# Side-chain edits in a minibinder against a bacterial cytochrome c domain-containing protein

A binder at this site must contend with exposed leucine, valine, phenylalanine and methionine side chains set among arginines and aspartates. Covering nonpolar surface is generally favorable, but burying an unpaired charge is costly. The target is a bacterial cytochrome c domain-containing protein, and the binder is a 72-residue helical minibinder. None of these binders has been made or assayed; all structures and binding effects are predictions.

Target sequence: MRGRGVGSARRTWWLLSAVAAVGFALPVAAGSSAQAQTPSEASIAAGRRIYLQKADCQACHGWAGDGDKMDSQAPDGANLRTSQLDRDQLIFVIKCGLPGRDMPAFDRLAYTDDRCLGRTRADLQRMGLELFDPGATLQSREVERLTDFLLAKVVGQGSMDRAKCLDFWGEDVEVCSELPQ

Starting binder: DEIEEKAKEIVEKMAEDPDNAEEILEKVADDKELMDKILDVVLIKIKNDDPERFDIYSKILKALRKFYIEKK

Modelled complex:
């Protein structure tokens, strides 16, 4: 690379070494992985609305996803903040639920064809596995947005604190004032 | 009965070493009847076992899904 075809004095040769910044063209070009692994803020915001409203996940899991349920009549939900489930695992559990437990299947067609590992509702019934119906079903795109939110703000994020609370709501809400720093 | 007991043994082995579940399943992946029984045993475990152990069974389910997807 020491070719001196740099014409204009030797100043431009100097720039050769700075092209190490070129690395930014290489590092992720392979996957453009940053985009594949970093959902948009709009998707995360839509996922939060699904979590809090349409799917009402907070009824069992709490608004923070820590298992401190918001509805005393709802079943206990797991503490998602200590979970190590990845995206694929979260999508599967949200769609297919946990037969025999209180986590419903949010895919309207769960256990009607082969999408839940080839099992049907008749199979579940024969096995004594009760499946709860959700209050609202979710389309695949809604499950993707819900999962984007969960991975960004809830799953594996550890105990809720004031900074995370502010980030979660996008504003200073009253519940954040009671959380540890 | 015999296939069910073999399935239970395999599930217990995977539960003891869930990060190795895929390798364990690969050894029996050609036996469709056994693989289906393994899945059923896992579903029963999720119902009956301690909820705190769900991440273990979730790893096993992830490994199972890989073989079901690949099997068409």
């Amino acid at each position: 690379m020491r070719g001196r075809g740099v014409g204009s004095a030797r100043r431009t040769w100097w720039l050769l070494s700075a092209v190490a910044a070129v690395g930014f063209a290489l590092p992720v070009a392979a996957g453009s992985s940053a985009q594949a692994q970093t959902p948009s803020e709009a998707s995360i915001a839509a996922g939060r609305r699904i979590y809090l409203q349409k799917a009402d996940c907070q009824a069992c899991h709490g608004w923070a996803g820590d298992g401190d349920k918001m509805d005393s009549q709802a079943p206990d939900g797991a503490n998602l903040r200590t979970s190590q489930l990845d995206r694929d695992q979260l999508i599967f559990v949200i769609k297919c639920g946990l037969p025999g437990r209180d986590m419903p299947a949010f895919d309207r067609l769960a256990y009607t064809d082969d999408r839940c590992l080839g099992r049907t509702r008749a199979d579940l019934q024969r096995m004594g596995l009760e499946l709860f119906d959700p209050g609202a079903t979710l389309q695949s795109r809604e499950v993707e947005r819900l999962t984007d939110f969960l991975l960004a703000k809830v799953v594996g994020q550890g105990s809720m604190d004031r900074a995370k609370c502010l980030d979660f709501w996008g504003e200073d809400v009253e519940v954040c004032s009671e959380l540890p720093q | 009965d015999e296939i069910e007991e073999k399935a239970k043994e395999i599930v217990e082995k995977m539960a003891e070493d869930p990060d190795n579940a895929e390798e364990i399943l690969e050894k029996v992946a050609d036996d469709k009847e056994l693989m289906d029984k393994i899945l059923d045993v896992v579903l029963i475990k999720i119902k009956n076992d301690d909820p705190e152990r769900f991440d273990i069974y979730s790893k096993i389910l992830k490994a199972l899904r890989k073989f079901y997807i690949e099997k068409k």

Initially, binder helix 3 lies against target Arg101, Leu117, Arg119, Met127 and Leu129. Helix 4 meets a nonpolar patch of target Leu85, Val93 and Leu98, along with nearby Asp86, Asp88 and Gln89. Each mutant carries script-chosen edits to the running best binder. Residues numbered above 72 belong to the target.

## p.Ile46Trp, p.Lys47Ala and p.Phe54Lys

Relative to the running best, these edits seem to strongly disfavor complex formation in the prediction. Originally, Ile46 and Lys47 make backbone hydrogen bonds to target Arg101, Lys47 rests against Gly100 and Leu129, and Phe54 covers the nonpolar patch. The mutant cannot be placed reliably. A charged lysine plausibly suits that patch poorly, but no edit is isolated.

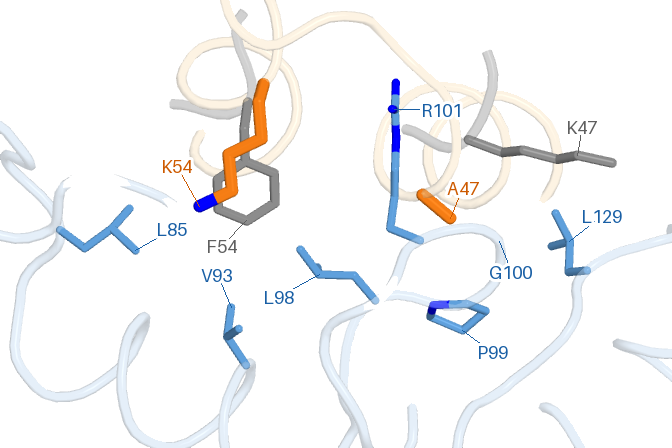
Edits p.Phe54Lys and p.Lys47Ala are overlaid on the earlier pose near target Leu85, Val93, Leu98 and Arg101, with old side chains gray, new ones orange and target residues blue. Throughout, dashed lines are the polar contacts of just the one model drawn; the text goes by what most predictions agree on, which may be fewer bonds.

## p.Leu39Phe

For p.Leu39Phe, predicted affinity is much lower than for the running best. This helix 3 position still touches target Leu117 and Arg119, but the binder shifts: Leu43 and Ile44 leave target Met127, and Ser58 loses its hydrogen bond to Gln89. The rigid ring may not fit the original arrangement.

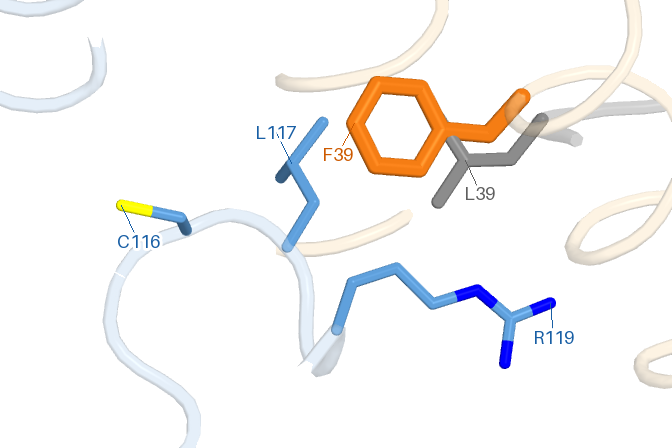
Edit p.Leu39Phe is shown beside target Cys116, Leu117 and Arg119.

## p.Ile46Trp

The p.Ile46Trp mutant is assessed here, and its modelled binding is far weaker than that of the running best. Tryptophan keeps the backbone bond from helix 3 to target Arg101 and adds contact with Phe92, Val93 and Leu98. However, Ile44 leaves target Leu129, Ser58 loses its bond to Gln89, and Arg65 its salt bridge to Asp88. The disruption apparently outweighs the added packing.

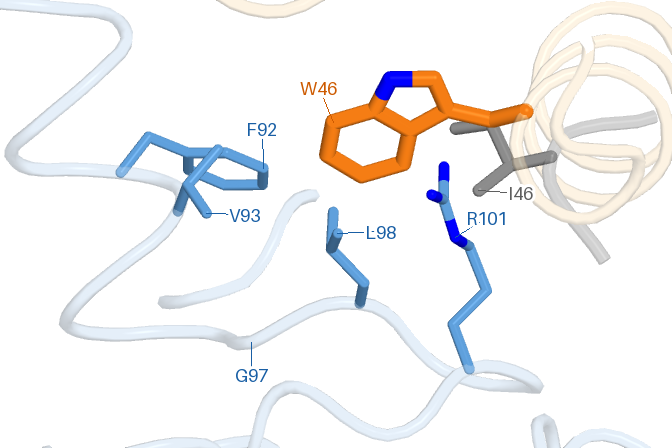
Edit p.Ile46Trp is shown with target Phe92, Val93, Leu98 and Arg101.

## p.Asp55Lys and p.Arg65Lys

Once these helix 4 edits are in the sequence, affinity is expected to be much lower. Beforehand, Asp55 only grazes target Ser83, Gln84 and Leu85, while Arg65 pairs with Asp88 and lies against Phe92 and Leu117. No dependable pose emerges, so the cause is unresolved.

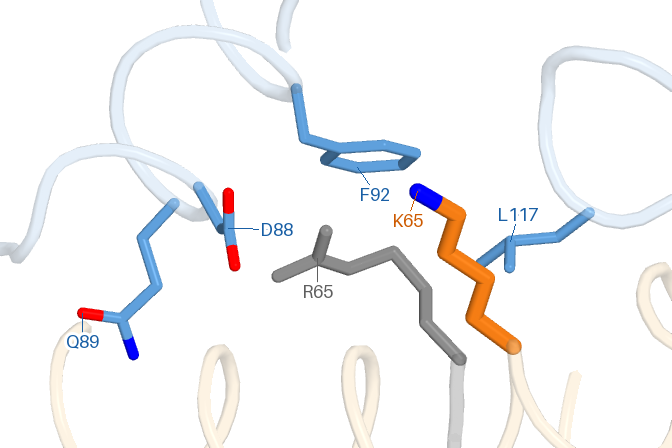
Edit p.Arg65Lys is shown with target Asp88, Gln89, Phe92 and Leu117.

## p.Ile46Leu, p.Asn48Glu and p.Arg65Lys

This combination is predicted to strongly disfavor complex formation relative to the running best. Ile46 and Asn48 start at the end of helix 3 beside target Arg101, and Arg65 bridges to Asp88. The mutant's placement is too uncertain to reveal which change matters.

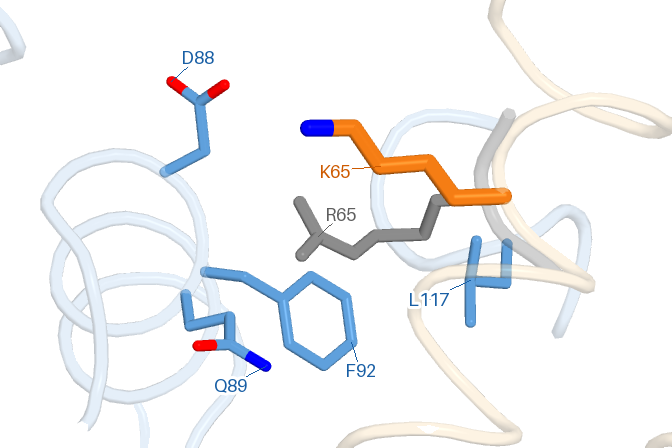
Edit p.Arg65Lys appears near target Asp88, Phe92 and Leu117.

## p.Ile46Tyr

For p.Ile46Tyr, computed affinity falls far below that of the running best. Isoleucine bonds to target Arg101 through the backbone, which tyrosine could also do, yet no reliable complex results. As with tryptophan, aromatic bulk may be hard to accommodate here.

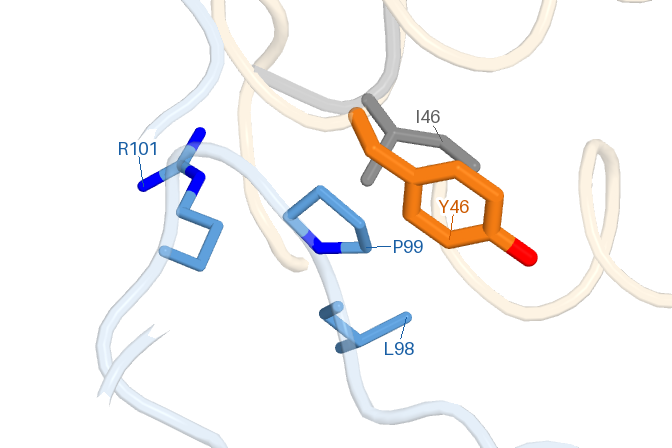
Edit p.Ile46Tyr is shown with target Leu98, Pro99 and Arg101.

## p.Leu39Arg, p.Asp50Trp and p.Lys62Arg

This mutant's modelled binding is much weaker than that of the running best. Trp50, in a loop, gains packing against target Leu98 and Arg101, and Arg62 preserves the salt bridge to Asp86. Arg39 bonds to the backbone of target Leu117 but brings positive charge beside Arg119. Elsewhere, Asp36 and Ser58 lose hydrogen bonds, and Arg65 leaves Leu117. Repulsion may contribute, although it is not tested separately.

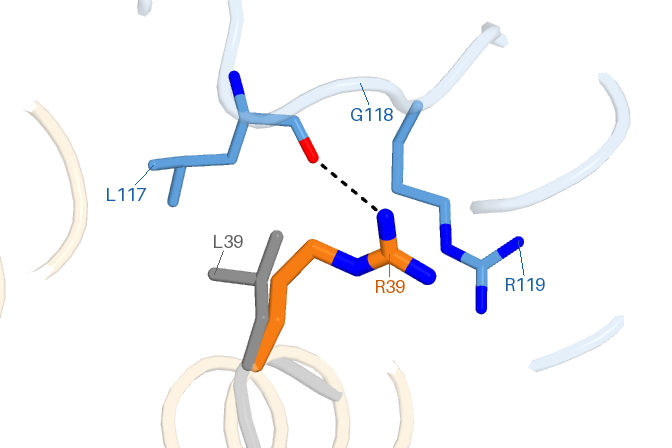
Edit p.Leu39Arg is shown beside target Leu117, Gly118 and Arg119.

## p.Leu43Ile

With p.Leu43Ile in place, affinity is expected to drop sharply. Leu43 on helix 3 rests against target Met127, whereas the mutant has no well-defined pose. Isoleucine branches closer to the backbone, so shape or helix preference may matter beyond hydrophobicity.

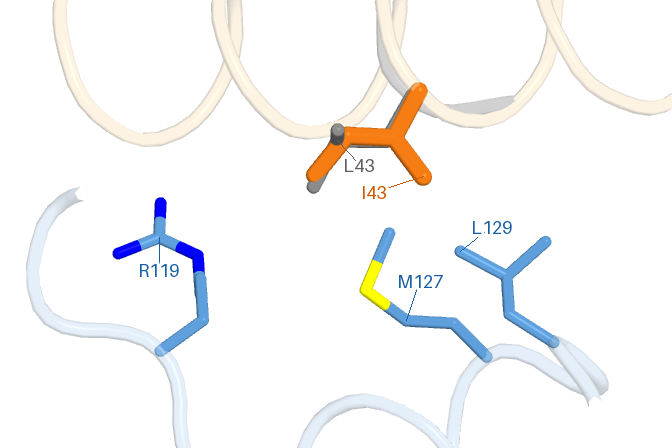
Edit p.Leu43Ile is overlaid on the earlier pose near target Arg119, Met127 and Leu129.

## p.Asp50Ala, p.Lys62Asp and p.Arg65Leu

Relative to the running best, these edits are computed to greatly disfavor complex formation. Asp50 has little contact to lose, but Lys62 and Arg65 pair with target Asp86 and Asp88. Removing their positive charges and adding a carboxylate plausibly mismatches this acidic edge, though no trustworthy pose confirms it.

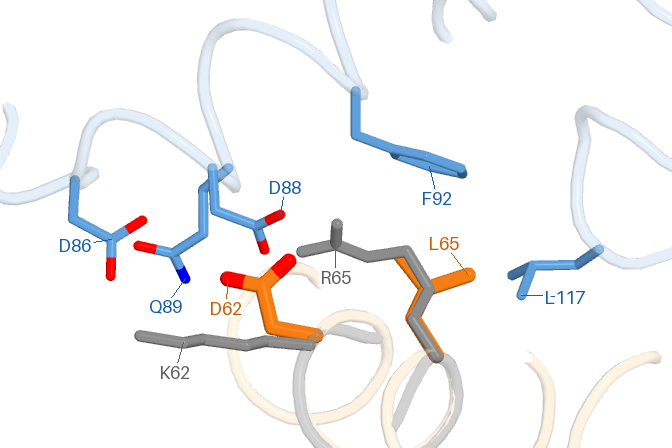
Edits p.Arg65Leu and p.Lys62Asp are overlaid on the earlier pose near target Asp86, Asp88 and Phe92.

## p.Tyr57Phe

For p.Tyr57Phe, predicted affinity is similar to that of the running best, and the edit is not kept. Neither ring at this helix 4 position steadily engages the target. Leu43 and Ile44 lose contact with target Met127, suggesting that this packing is dispensable.

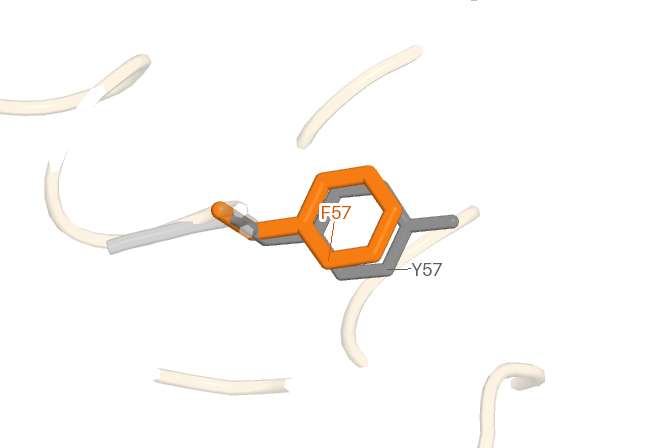
Edit p.Tyr57Phe is shown with no target residue close enough to draw.

## p.Asp36Trp

Binding of the p.Asp36Trp mutant is modelled as far weaker than that of the running best. Tryptophan on helix 3 keeps the backbone bond to target Arg119 and lies against Gly118 and Arg119, but Ile44 leaves Leu129 and Arg65 no longer pairs with Asp88. Adding bulk or removing negative charge near an arginine could be responsible.

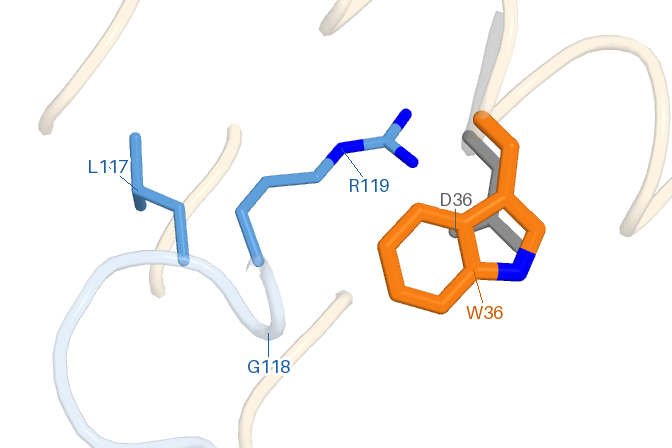
Edit p.Asp36Trp is shown with target Leu117, Gly118 and Arg119.

## p.Lys47Leu and p.Arg65Gln

Once both edits are present, affinity is expected to be much lower. They remove Lys47, which bonds to the backbone of target Gly128, and Arg65, the partner of target Asp88. Without a credible pose, their contributions remain unclear.

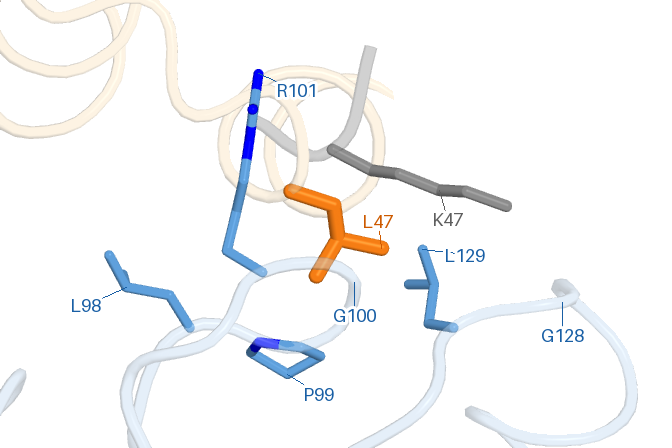
Edit p.Lys47Leu is overlaid on the earlier pose near target Gly100, Arg101, Gly128 and Leu129.

## p.Ile46Met, p.Asp55Thr and p.Ser58Leu

Relative to the running best, this set seems to disfavor the modelled complex. Met46 loses the backbone bond to target Arg101, and Thr55 makes no lasting contact. Leu58 exchanges serine's hydrogen bonds to target Gln89 for packing against Leu85 and Val93, while Phe54 moves from those residues toward Arg101. This mutant alone cannot separate the effects.

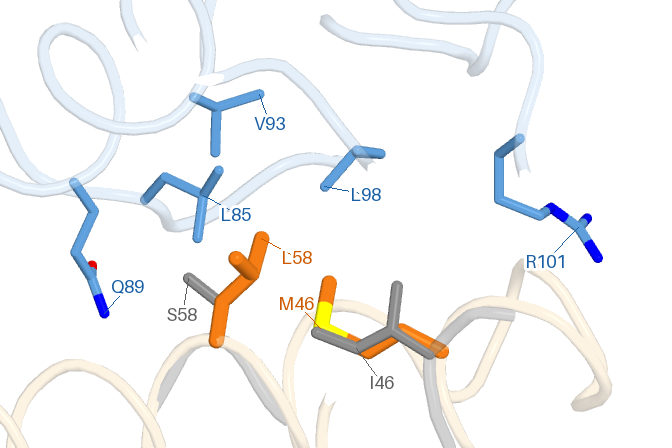
Edits p.Ser58Leu and p.Ile46Met are shown with target Leu85, Gln89, Val93 and Arg101.

## p.Ser58Leu

For p.Ser58Leu alone, predicted affinity is higher, and the mutant becomes the running best. Leu58 on helix 4 again trades bonds to target Gln89 for contact with Leu85 and Val93, and Phe54 shifts toward Arg101. Covering the nonpolar patch from this position appears worth more than serine's polar contacts. The preceding loss therefore points to p.Ile46Met, p.Asp55Thr or both.

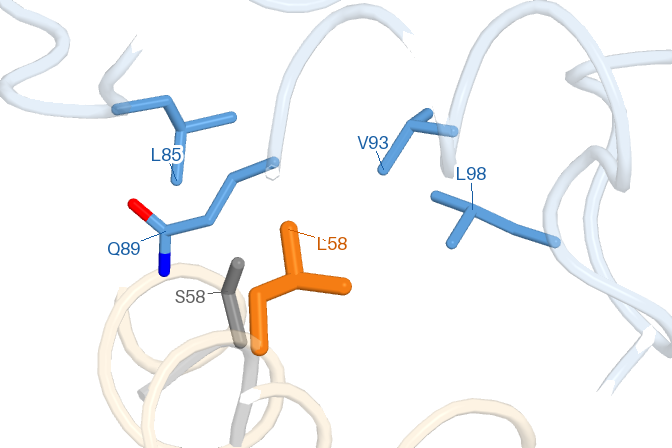
Edit p.Ser58Leu is shown with target Leu85, Gln89, Val93 and Leu98.

## p.Glu16Lys and p.Arg65Lys

This mutant's computed binding is on par with that of the running best, which stays unchanged. Position 16 on helix 1 lies outside the interface. Lys65 keeps contact with target Leu117 but gives up Asp88 and Phe92. The earlier losses involving p.Arg65Lys may thus reflect its companion edits or the Ser58 background.

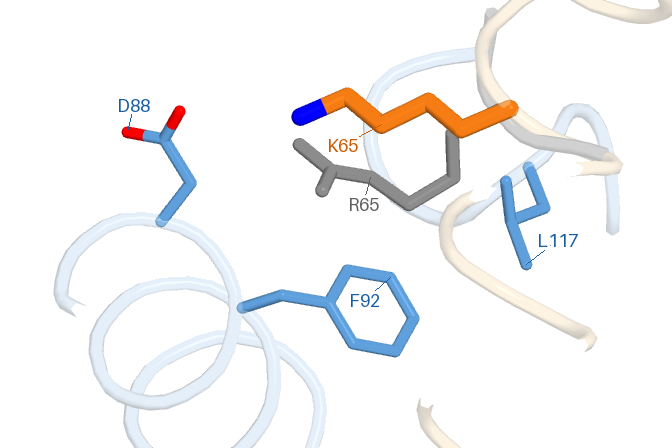
Edit p.Arg65Lys is shown beside target Asp88, Phe92 and Leu117.

## p.Glu16Lys and p.Leu58Phe

With these edits in the sequence, affinity is expected to be higher, and both are carried forward. Phe58 retains target Leu85 and Val93, reaches Leu98 and makes a backbone hydrogen bond to Gln89. Meanwhile, Asp36 loses its backbone bond to target Arg119, and Leu43 and Ile44 leave Met127. Lys16 stays off the interface, making fuller coverage of the patch a plausible explanation, although neither edit is tested alone.

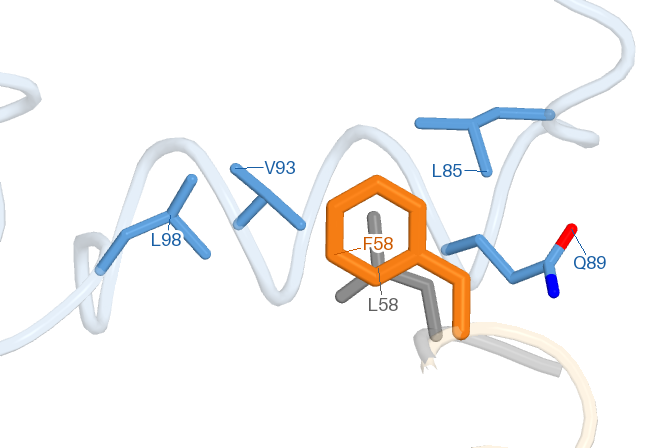
Edit p.Leu58Phe is shown with target Leu85, Gln89, Val93 and Leu98.

## p.Ile10Leu, p.Lys47Gly and p.Phe67Leu

Relative to the running best, these edits are predicted to favor complex formation, and all are kept. Positions 10 and 67 make no persistent target contact. Gly47 gives up lysine's contacts with target Gly100, Gly128 and Leu129 but preserves the backbone bond to Arg101. Asp40 gains a salt bridge to target Arg126, Asp36 regains its bond to Arg119, and Ile44 returns to Met127, while Leu43, Ile46 and Lys62 lose some packing. Glycine may let helix 3 settle differently, but the gain belongs to the whole set.

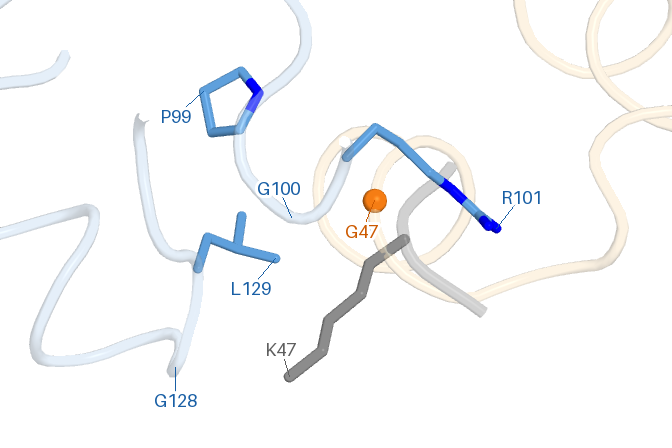
Edit p.Lys47Gly is shown with target Gly100, Arg101, Gly128 and Leu129.

## p.Asn48Asp

For p.Asn48Asp, computed affinity is lower than for the running best, and the edit is dropped. Asparagine at the end of helix 3 brushes target Arg101 and Leu129. Aspartate only brushes Arg101, forming no salt bridge despite its opposite charge. These marginal contacts do not explain the decline.

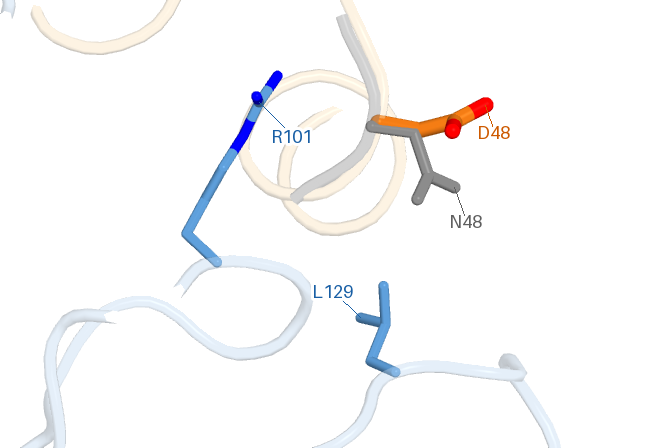
Edit p.Asn48Asp is shown with target Arg101 and Leu129.

## The resulting binder

The overall best design carries p.Ile10Leu, p.Glu16Lys, p.Lys47Gly, p.Ser58Phe and p.Phe67Leu. It is predicted to bind far better than the starting binder, with a confidently modelled interface.

Final binder: DEIEEKAKELVEKMAKDPDNAEEILEKVADDKELMDKILDVVLIKIGNDDPERFDIYFKILKALRKLYIEKK

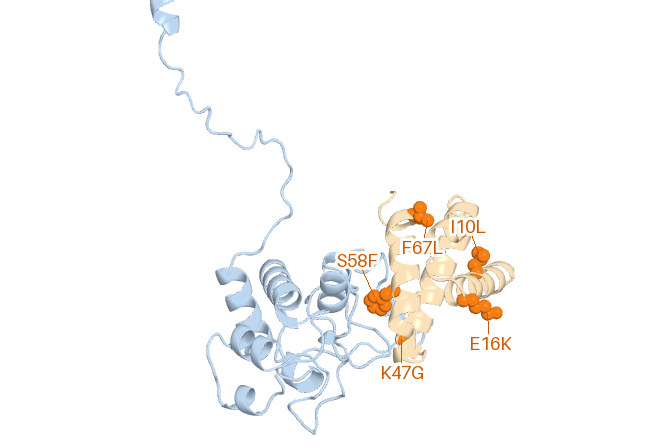
The whole final complex shows the target in pale blue and the binder in pale orange, with side chains that differ from the start as orange spheres.

## What this target favors

On helix 4, the predictions favor a large hydrophobic residue at position 58 over target Leu85, Val93 and Leu98, with phenylalanine in the best design. Beside it, Phe54 rests against target Leu98 and Arg101, and positively charged Lys62 pairs with Asp86. Leu61, Arg65 and Ile69 gather around target Leu117, and lysine appears tolerable at 65 in at least one background.

On helix 3, they favor leucines at 39 and 43 near target Leu117, and acidic residues at 36 and 40 facing Arg119, with Asp40 also reaching Arg126. Positions 46, 47 and 49 hold target Arg101 through backbone hydrogen bonds, for which glycine suffices at 47.

The predictions argue against aromatic residues at 36, 39 and 46, isoleucine at 43 and aspartate at 48. Less certainly, since the evidence comes from combined edits, they also disfavor positive charge at 39 or 54 and negative charge at 62. Added bulk is best directed at the nonpolar patch from position 58.